Q: The target is a MoaD/ThiS family protein with this sequence: MRVKVSMVGLLEGVLPAGKDVIEAESMTVGGVLDTLVMRYGSIAADKLRDGTDLREGLSLLVNGRNVLSLPDKFQTKLEDGDEIVITVRVSGG

The starting minibinder is: SLFPGQTVVRATLRPAGDGSGDWILLIEFDPEDAPDPEFANPAYLVAERSAMRRFERLIRARDYDGVLRLFDELVARQ

Here is the predicted structure of the unmutated complex.
């Protein structure tokens, strides 16, 4: 199974070119975050997480839908070719 | 820039539809700039309701470089 990851905004420098591909036999959305932290270390952890939660001010989209709107949220099982986008939510002030 | 070497040909806004009041900003690139075929076109960005009208004005004006500049500006202020 291959899952595509893109990061947009203040997350530059976490992933090479802001993109990565994660290969696994089985993976949840939370598993993607764990994998990114494992691959890229404490810089990724600091930018992506607040404790075990996604850092406030970020959105994580699974195939264009906010993970928090999905029934299983971060436990959502991913399928081959799924796309994860992690981005800063921007405010007009 | 967020998408160096890529030309934006269309940008659209839709409500996120998840009760947050957020808007999804969809960015479509010129296929001649050959975005990585493994990654999506369009790109997905997220704007809170408070920023929606600024993006909408730029989209109506077809100022797609302005859309990207506004997103960068707002990210930098976070």
């Amino acid at each position: 199974m291959r899952v595509k990851v893109s990061m947009v905004g203040l997350l530059e420098g976490v992933l090479p070119a802001g993109k990565d591909v994660i290969e696994a036999e089985s993976m949840t959305v939370g598993g993607v975050l764990d994998t990114l932290v494992m691959r890229y270390g404490s810089i990724a952890a600091d930018k992506l997480r607040d404790g075990t939660d996604l850092r406030e001010g970020l959105s994580l989209l699974v195939n264009g839908r906010n993970v928090l709107s999905l029934p299983d949220k971060f436990q959502t099982k991913l399928e081959d070719g799924d796309e994860i986008v992690i981005t800063v939510r921007v405010s007009g002030g | 820039s967020l998408f160096p070497g890529q030309t934006v040909v269309r940008a659209t806004l839709r409500p996120a539809g998840d009760g947050s009041g957020d808007w999804i900003l969809l960015i479509e690139f010129d296929p001649e700039d050959a975005p990585d075929p493994e990654f999506a076109n369009p790109a997905y960005l997220v704007a809170e309701r408070s920023a929606m009208r600024r993006f909408e004005r730029l989209i109506r004006a077809r100022d797609y470089d302005g859309v990207l500049r506004l997103f960068d500006e707002l990210v930098a202020r976070q």

Every structure and outcome discussed here is computed, not measured.

The first candidate carries p.Val46Ala and p.Ala47Trp in the binder's third strand. Val46 rests against target Ser59, Leu61, Thr87 and Arg89 and pairs backbones with target Val90, which Ala47 only grazes. Should it bind worse than the starting design, our baseline?

A: Yes, it is predicted to bind far worse, with no reliable placement on the target. Alanine may remove needed packing, or tryptophan may be too bulky, but their effects cannot be separated.

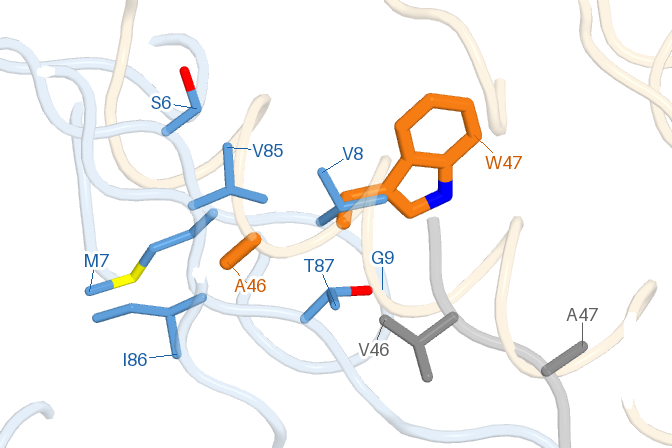
Mutations p.Val46Ala and p.Ala47Trp are laid onto the earlier pose near target Val8 and Thr87, with old side chains gray, new ones orange and target residues blue. Dashes in these pictures mark polar contacts in a single prediction; some don't hold up in repeat predictions, and the text doesn't count them.

Q: In the binder's loops, Phe39 touches target Lys4, Lys19, Asp20 and Val21, while Glu48 salt-bridges target Arg89 and hydrogen-bonds to Val90 and Ser91. Binder Phe71, in the second helix, meets target Val8 and Val90. Do p.Phe39Tyr, p.Glu48Phe and p.Phe71Ile together reduce the hold?

A: Yes, the predicted hold is reduced. No dependable bound arrangement emerges, so no single mutation can be blamed.

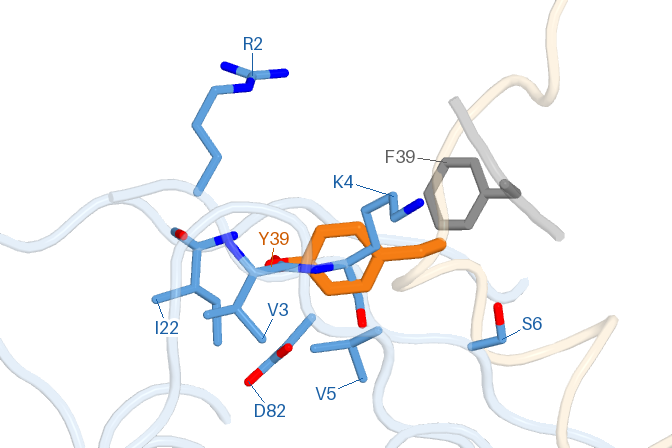
Mutation p.Phe39Tyr is laid onto the earlier pose near target Arg2, Lys4 and Ser6.

Q: Does p.Ala47Val alone, at the strand position grazing target Val90, outperform the baseline?

A: Yes, it is predicted to outperform, and becomes the baseline. Val47 nestles against target Val90. Binder Tyr44 gains a backbone hydrogen bond to target Thr87, and binder Leu45 shifts from target Val8 to Val88 and Val90, though binder Val46 loses some packing. A modest, strand-favoring hydrophobic residue probably helps this strand align with the target.

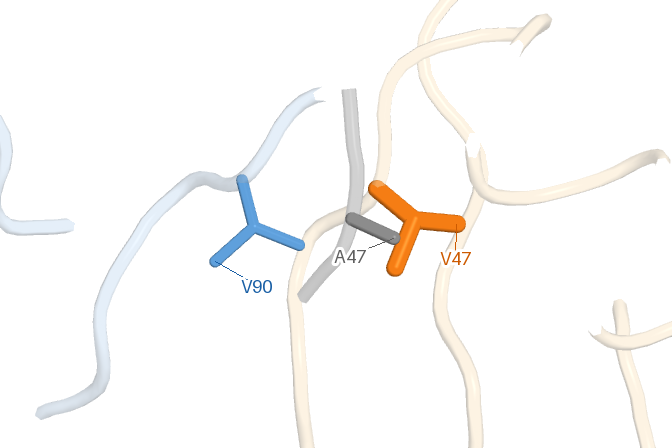
Mutation p.Ala47Val is shown beside target Val90.

Q: Binder loop residue Asp22 salt-bridges target Arg89, and binder Tyr44 lies against target Leu61, Gly64 and Val85. Should p.Asp22Ala with p.Tyr44Glu bind worse than the baseline?

A: Yes, far worse in the prediction, which finds no convincing pose. Removing a salt bridge and putting a charge on a hydrophobic patch could both contribute.

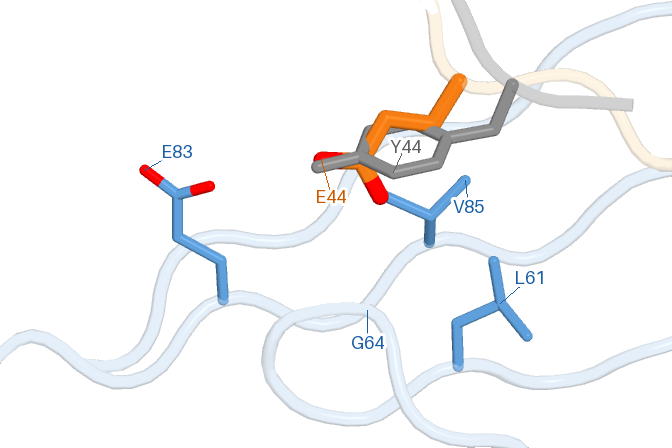
Mutation p.Tyr44Glu is shown with target Leu61, Gly64, Glu83 and Val85.

Q: Binder Glu48 contacts target Arg89, Val90 and Ser91, and Ala51, in the binder's first helix, touches the latter two. Do p.Glu48Asp and p.Ala51Tyr loosen the hold?

A: No, the modelled hold becomes firmer, and both enter the baseline. Asp48 gives up the Arg89 salt bridge, keeps the backbone pairing with target Val90 and hydrogen-bonds to the backbone of target Gly92. Tyr51 spreads across target Val90, Ser91 and Gly92. Together they may fit the target's tail better, although binder Val47 loses its packing.

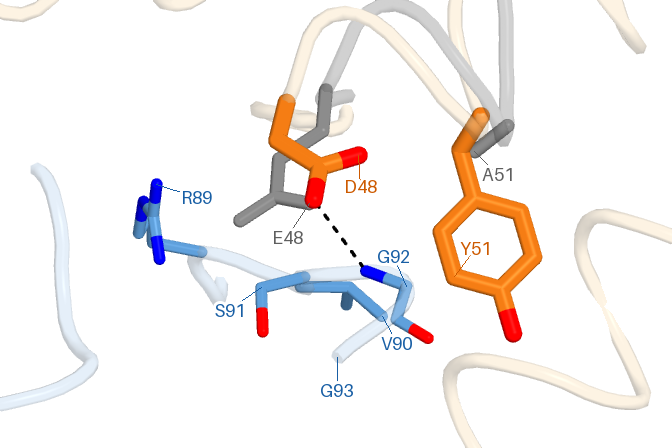
Mutations p.Glu48Asp and p.Ala51Tyr are shown along target Arg89 through Gly93.

Q: Leu74, in the binder's second helix, leans on target Val90. Does p.Leu74Phe outperform the baseline?

A: No, it is predicted to underperform by a wide margin. Phe74 still reaches Val90, but binder Asp18 loses target Asn66 and Leu68, and binder Ile24 loses target Leu61. The larger ring may shift how the whole binder sits.

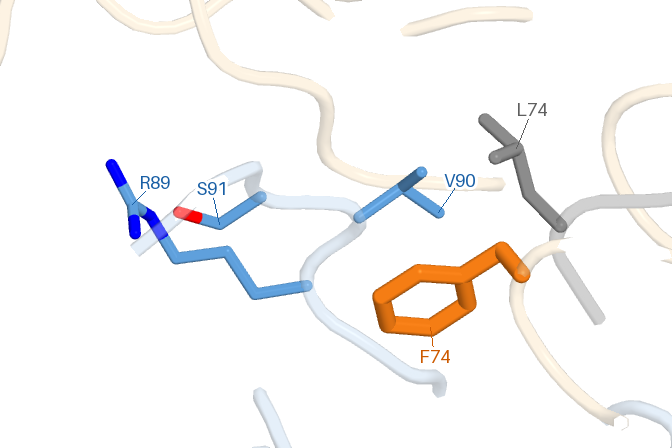
Mutation p.Leu74Phe is shown with target Arg89, Val90 and Ser91.

Q: Should p.Phe39Leu, replacing the loop ring that touches target Lys4, Lys19, Asp20 and Val21, bind worse?

A: Yes, weaker binding is expected. Leu39 touches only target Ala17, and binder Glu38 loses its salt bridge to target Arg2. A flat ring probably covers the valine and the lysines' hydrocarbon stems better.

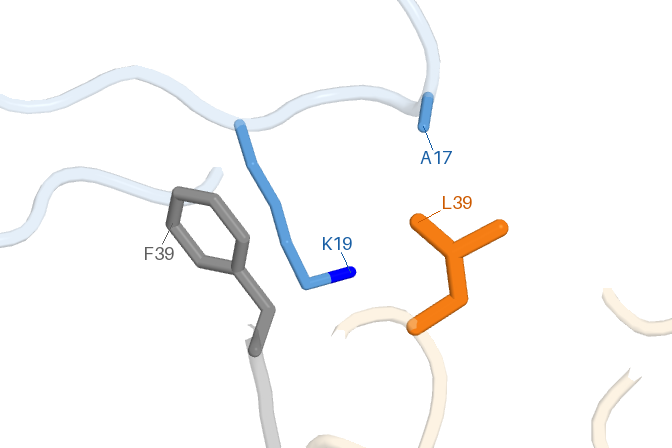
Mutation p.Phe39Leu is shown near target Ala17 and Lys19, with the old binder laid onto the new pose.

Q: Binder Asp48 contacts target Val90, Ser91 and Gly92. Does p.Asp48Gln reduce the hold?

A: Yes, the computed hold is reduced. Gln48 makes the same contacts, so these do not explain it. Binder Tyr51 loses its packing against target Ser91, however, suggesting that aspartate's shortness or charge helps arrange this corner.

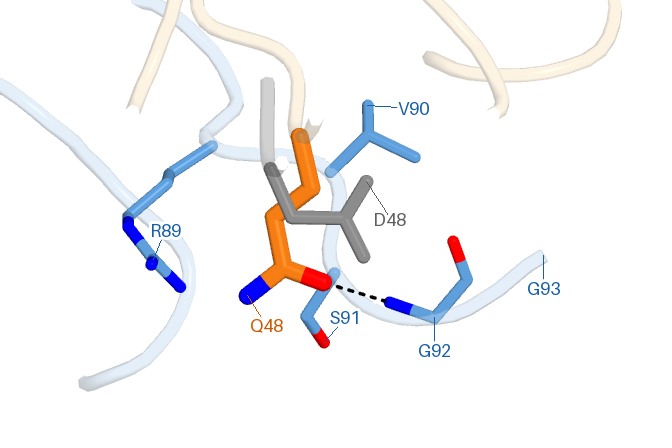
Mutation p.Asp48Gln is shown along target Arg89 through Gly93.

Q: Binder Tyr44 covers target Leu61, Gly64 and Val85. Does p.Tyr44Ile outperform the baseline?

A: No, they are predicted to perform alike, so tyrosine stays. Ile44 loses Gly64 but keeps Leu61, Val85 and the backbone bond to target Thr87. This patch apparently accepts hydrophobic bulk without a ring.

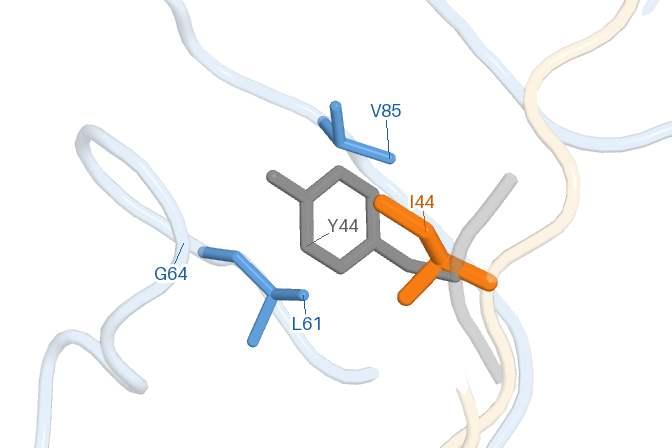
Mutation p.Tyr44Ile is shown with target Leu61, Gly64 and Val85.

Q: Binder loop residue Gly17 brushes target Ser69, while Leu26, in the binder's second strand, has no lasting target contact. Should p.Gly17Glu with p.Leu26Arg bind worse?

A: No, predicted binding is about the same, and neither is kept. Glu17 still only brushes Ser69 and Arg26 makes no steady contact, which may be why the new charges matter little.

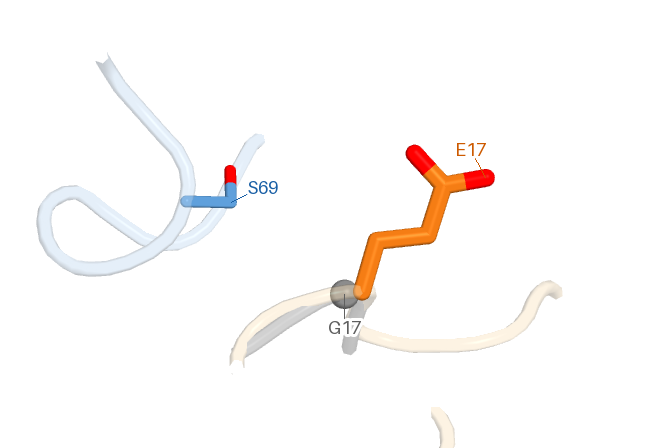
Mutation p.Gly17Glu is shown near target Ser69.

Q: Binder Leu26, loop residue Ala40 and first-helix residue Glu56 all lack steady target contacts. Do p.Leu26Glu, p.Ala40Ser and p.Glu56Ser weaken the hold?

A: No, the predicted hold becomes firmer, and all three join the baseline. None of the new residues consistently touches the target. Binder Ala16 gains a backbone hydrogen bond to target Asn66 as binder Asp18 loses its packing there, but the contacts offer no clear explanation.

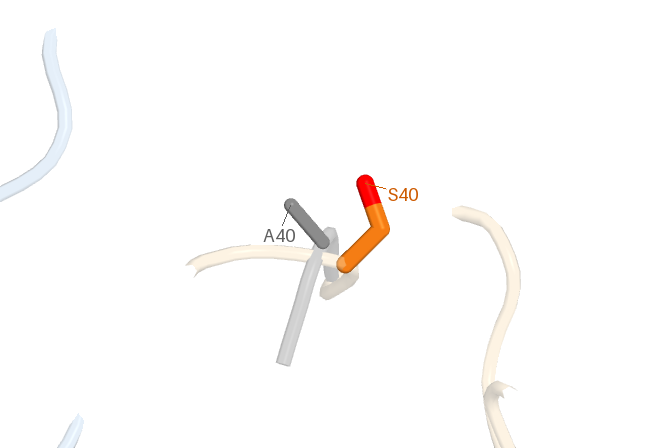
Mutation p.Ala40Ser is shown with no target residue close enough to draw.

Q: Binder Tyr51 covers target Val90, Ser91 and Gly92, and Val75, in the binder's second helix, touches target Gly9. Does p.Tyr51Ala with p.Val75Leu outperform the baseline?

A: No, it is predicted to fall far short. Ala51 scarcely reaches the tail, and Leu75 only skims target Leu10. Losing the ring is a plausible cause, though this pair does not isolate it.

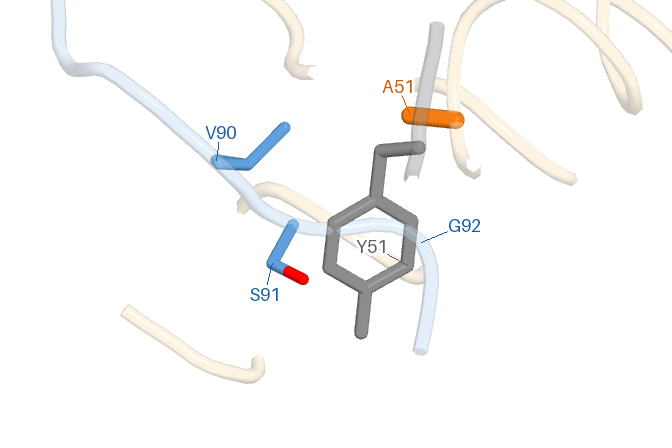
Mutation p.Tyr51Ala is shown with target Val90, Ser91 and Gly92.

Q: Along the binder's third strand, Tyr44 meets target Leu61, Gly64 and Val85; Leu45 meets target Val88 and Val90; and Val46 touches target Ser59 and Arg89 while pairing backbones with Val88 and Val90. Should p.Tyr44Leu, p.Leu45Tyr and p.Val46Ile together bind worse?

A: Yes, far worse by prediction, with no trustworthy pose. All three remain largely hydrophobic, so shape probably matters here too, though the responsible mutation is unknown.

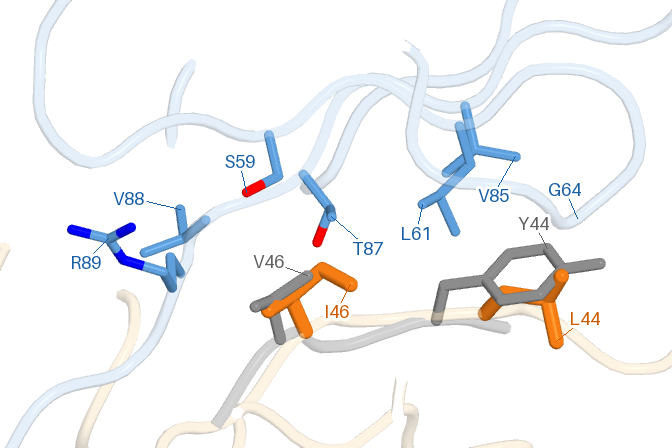
Mutations p.Val46Ile and p.Tyr44Leu are shown near target Ser59, Leu61, Val85 and Arg89.

Q: Does p.Tyr51Ala alone, removing the ring from target Val90, Ser91 and Gly92, reduce the hold?

A: Yes, the modelled hold is greatly reduced. Ala51 hardly meets those residues, and new contacts from binder Ser50 to target Gly92 and Gly93 do not compensate. This isolates the tyrosine, whose broad face likely supports the glycine-ended tail.

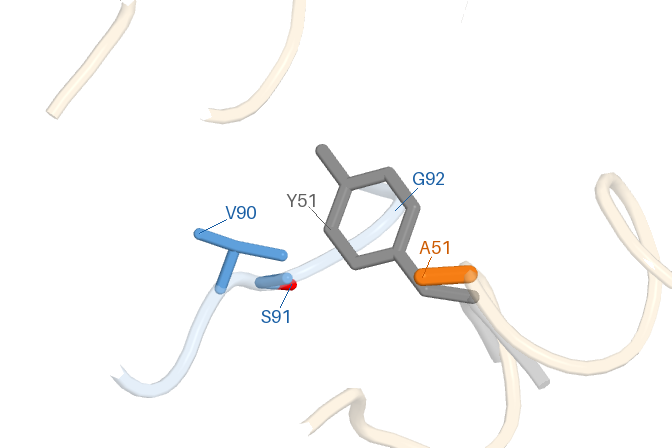
Mutation p.Tyr51Ala is shown beside target Val90 through Gly92.

Q: Does p.Gly17Glu alone, in the loop brushing target Ser69, outperform the baseline?

A: No, their computed performance is alike, and glycine stays. Glu17 makes only glancing contact with target Arg65 and Ser69, so the position seems peripheral.

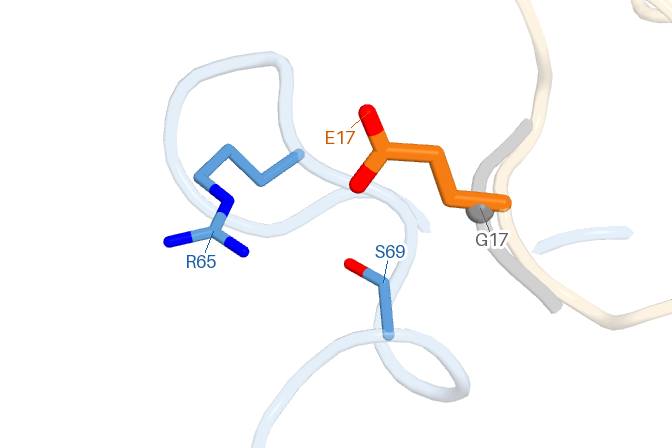
Mutation p.Gly17Glu is shown with target Arg65 and Ser69.

Q: Pro42, in the binder's third strand, has no stable target contact. Should p.Pro42Arg bind worse?

A: No, it is predicted to bind better, and becomes the baseline. Arg42 has no stable contact either, but target Arg89 gains a salt bridge, a hydrogen bond and packing from binder Asp18, Ser20 and Asp22, respectively. A few contacts elsewhere lapse. The benefit seems indirect, perhaps because removing proline relaxes the strand.

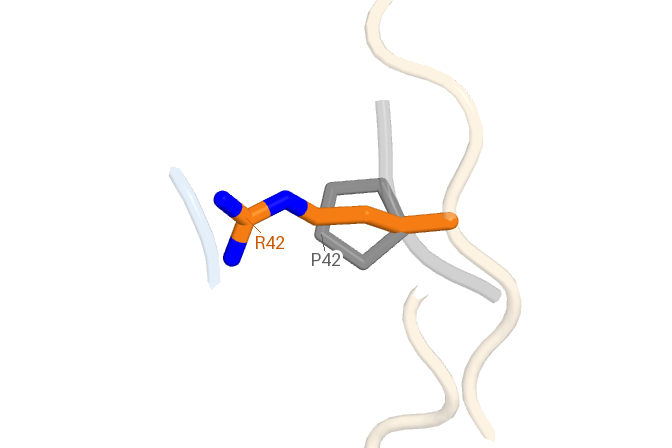
Mutation p.Pro42Arg is shown with no target residue near enough to draw.

Q: Binder loop residue Glu38 salt-bridges target Arg2 and meets target Lys4 through packing and a backbone hydrogen bond. Does p.Glu38His reduce the hold?

A: No, the predicted hold is essentially unaffected, and glutamate stays. His38 keeps only the backbone bond, suggesting the salt bridge is dispensable.

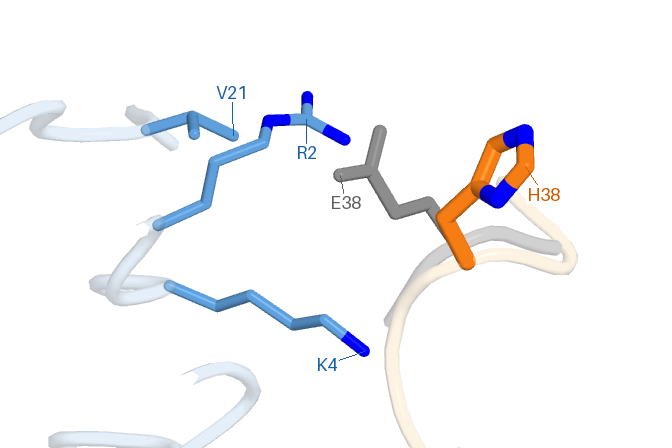
Mutation p.Glu38His is shown with target Arg2, Lys4 and Val21.

Q: Binder loop residue Asp18 engages target Asn66, Leu68 and Arg89, while binder Phe39 touches target Lys4, Ser6, Lys19 and Val21. Does p.Asp18Tyr with p.Phe39Arg outperform the baseline?

A: No, it is expected to underperform badly. Tyr18 lies against target Asn66, Leu68 and Ser69 without the Arg89 salt bridge, and Arg39 merely grazes target Lys19. Losing that bridge and replacing a ring with positive charge near lysines could both hurt.

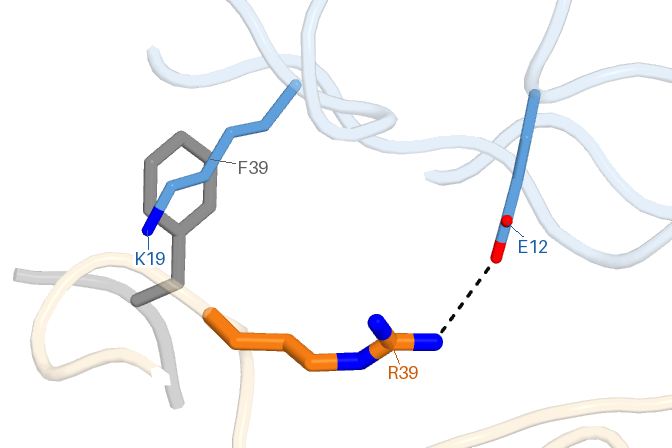
Mutation p.Phe39Arg is shown near target Glu12 and Lys19, with the old binder laid onto the new pose.

Q: Which design comes out best?

A: The one carrying p.Leu26Glu, p.Ala40Ser, p.Pro42Arg, p.Ala47Val, p.Glu48Asp, p.Ala51Tyr and p.Glu56Ser. It is predicted to bind far better than the start, with a confidently modelled interface.

Its sequence is: SLFPGQTVVRATLRPAGDGSGDWILEIEFDPEDAPDPEFSNRAYLVVDRSYMRRFSRLIRARDYDGVLRLFDELVARQ

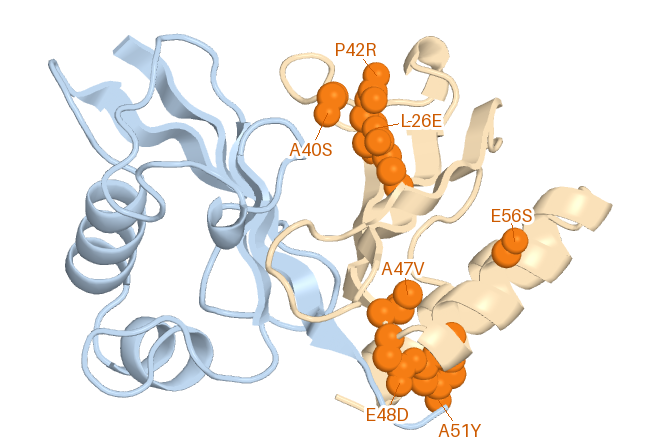
The whole final complex shows the target in pale blue, the binder in pale orange and side chains that differ from the start as orange spheres.

Q: What does this target want from a binder?

A: The predictions favor a binder strand and adjoining loop, positions 44 to 48, making backbone hydrogen bonds along target Thr87 to Val90. Binder position 44 takes tyrosine or isoleucine over target Leu61 and Val85, followed in the binder by Leu45, Val46 and Val47. At the target's tail, they favor binder Asp48 over glutamine and, strongly, Tyr51 over alanine. They also favor binder Phe39 against target Lys4, Lys19 and Val21, and appear to favor an acidic, polar loop around target Arg89.

They disfavor losing the binder's ring at 39 or 51 and enlarging Leu74 to phenylalanine. Charge at 44, alanine at 46 and tryptophan at 47 are suspect, but appear only alongside other mutations. Binder positions 17 and 38 look tolerant, and residues without target contact, such as 42, can still improve predicted binding.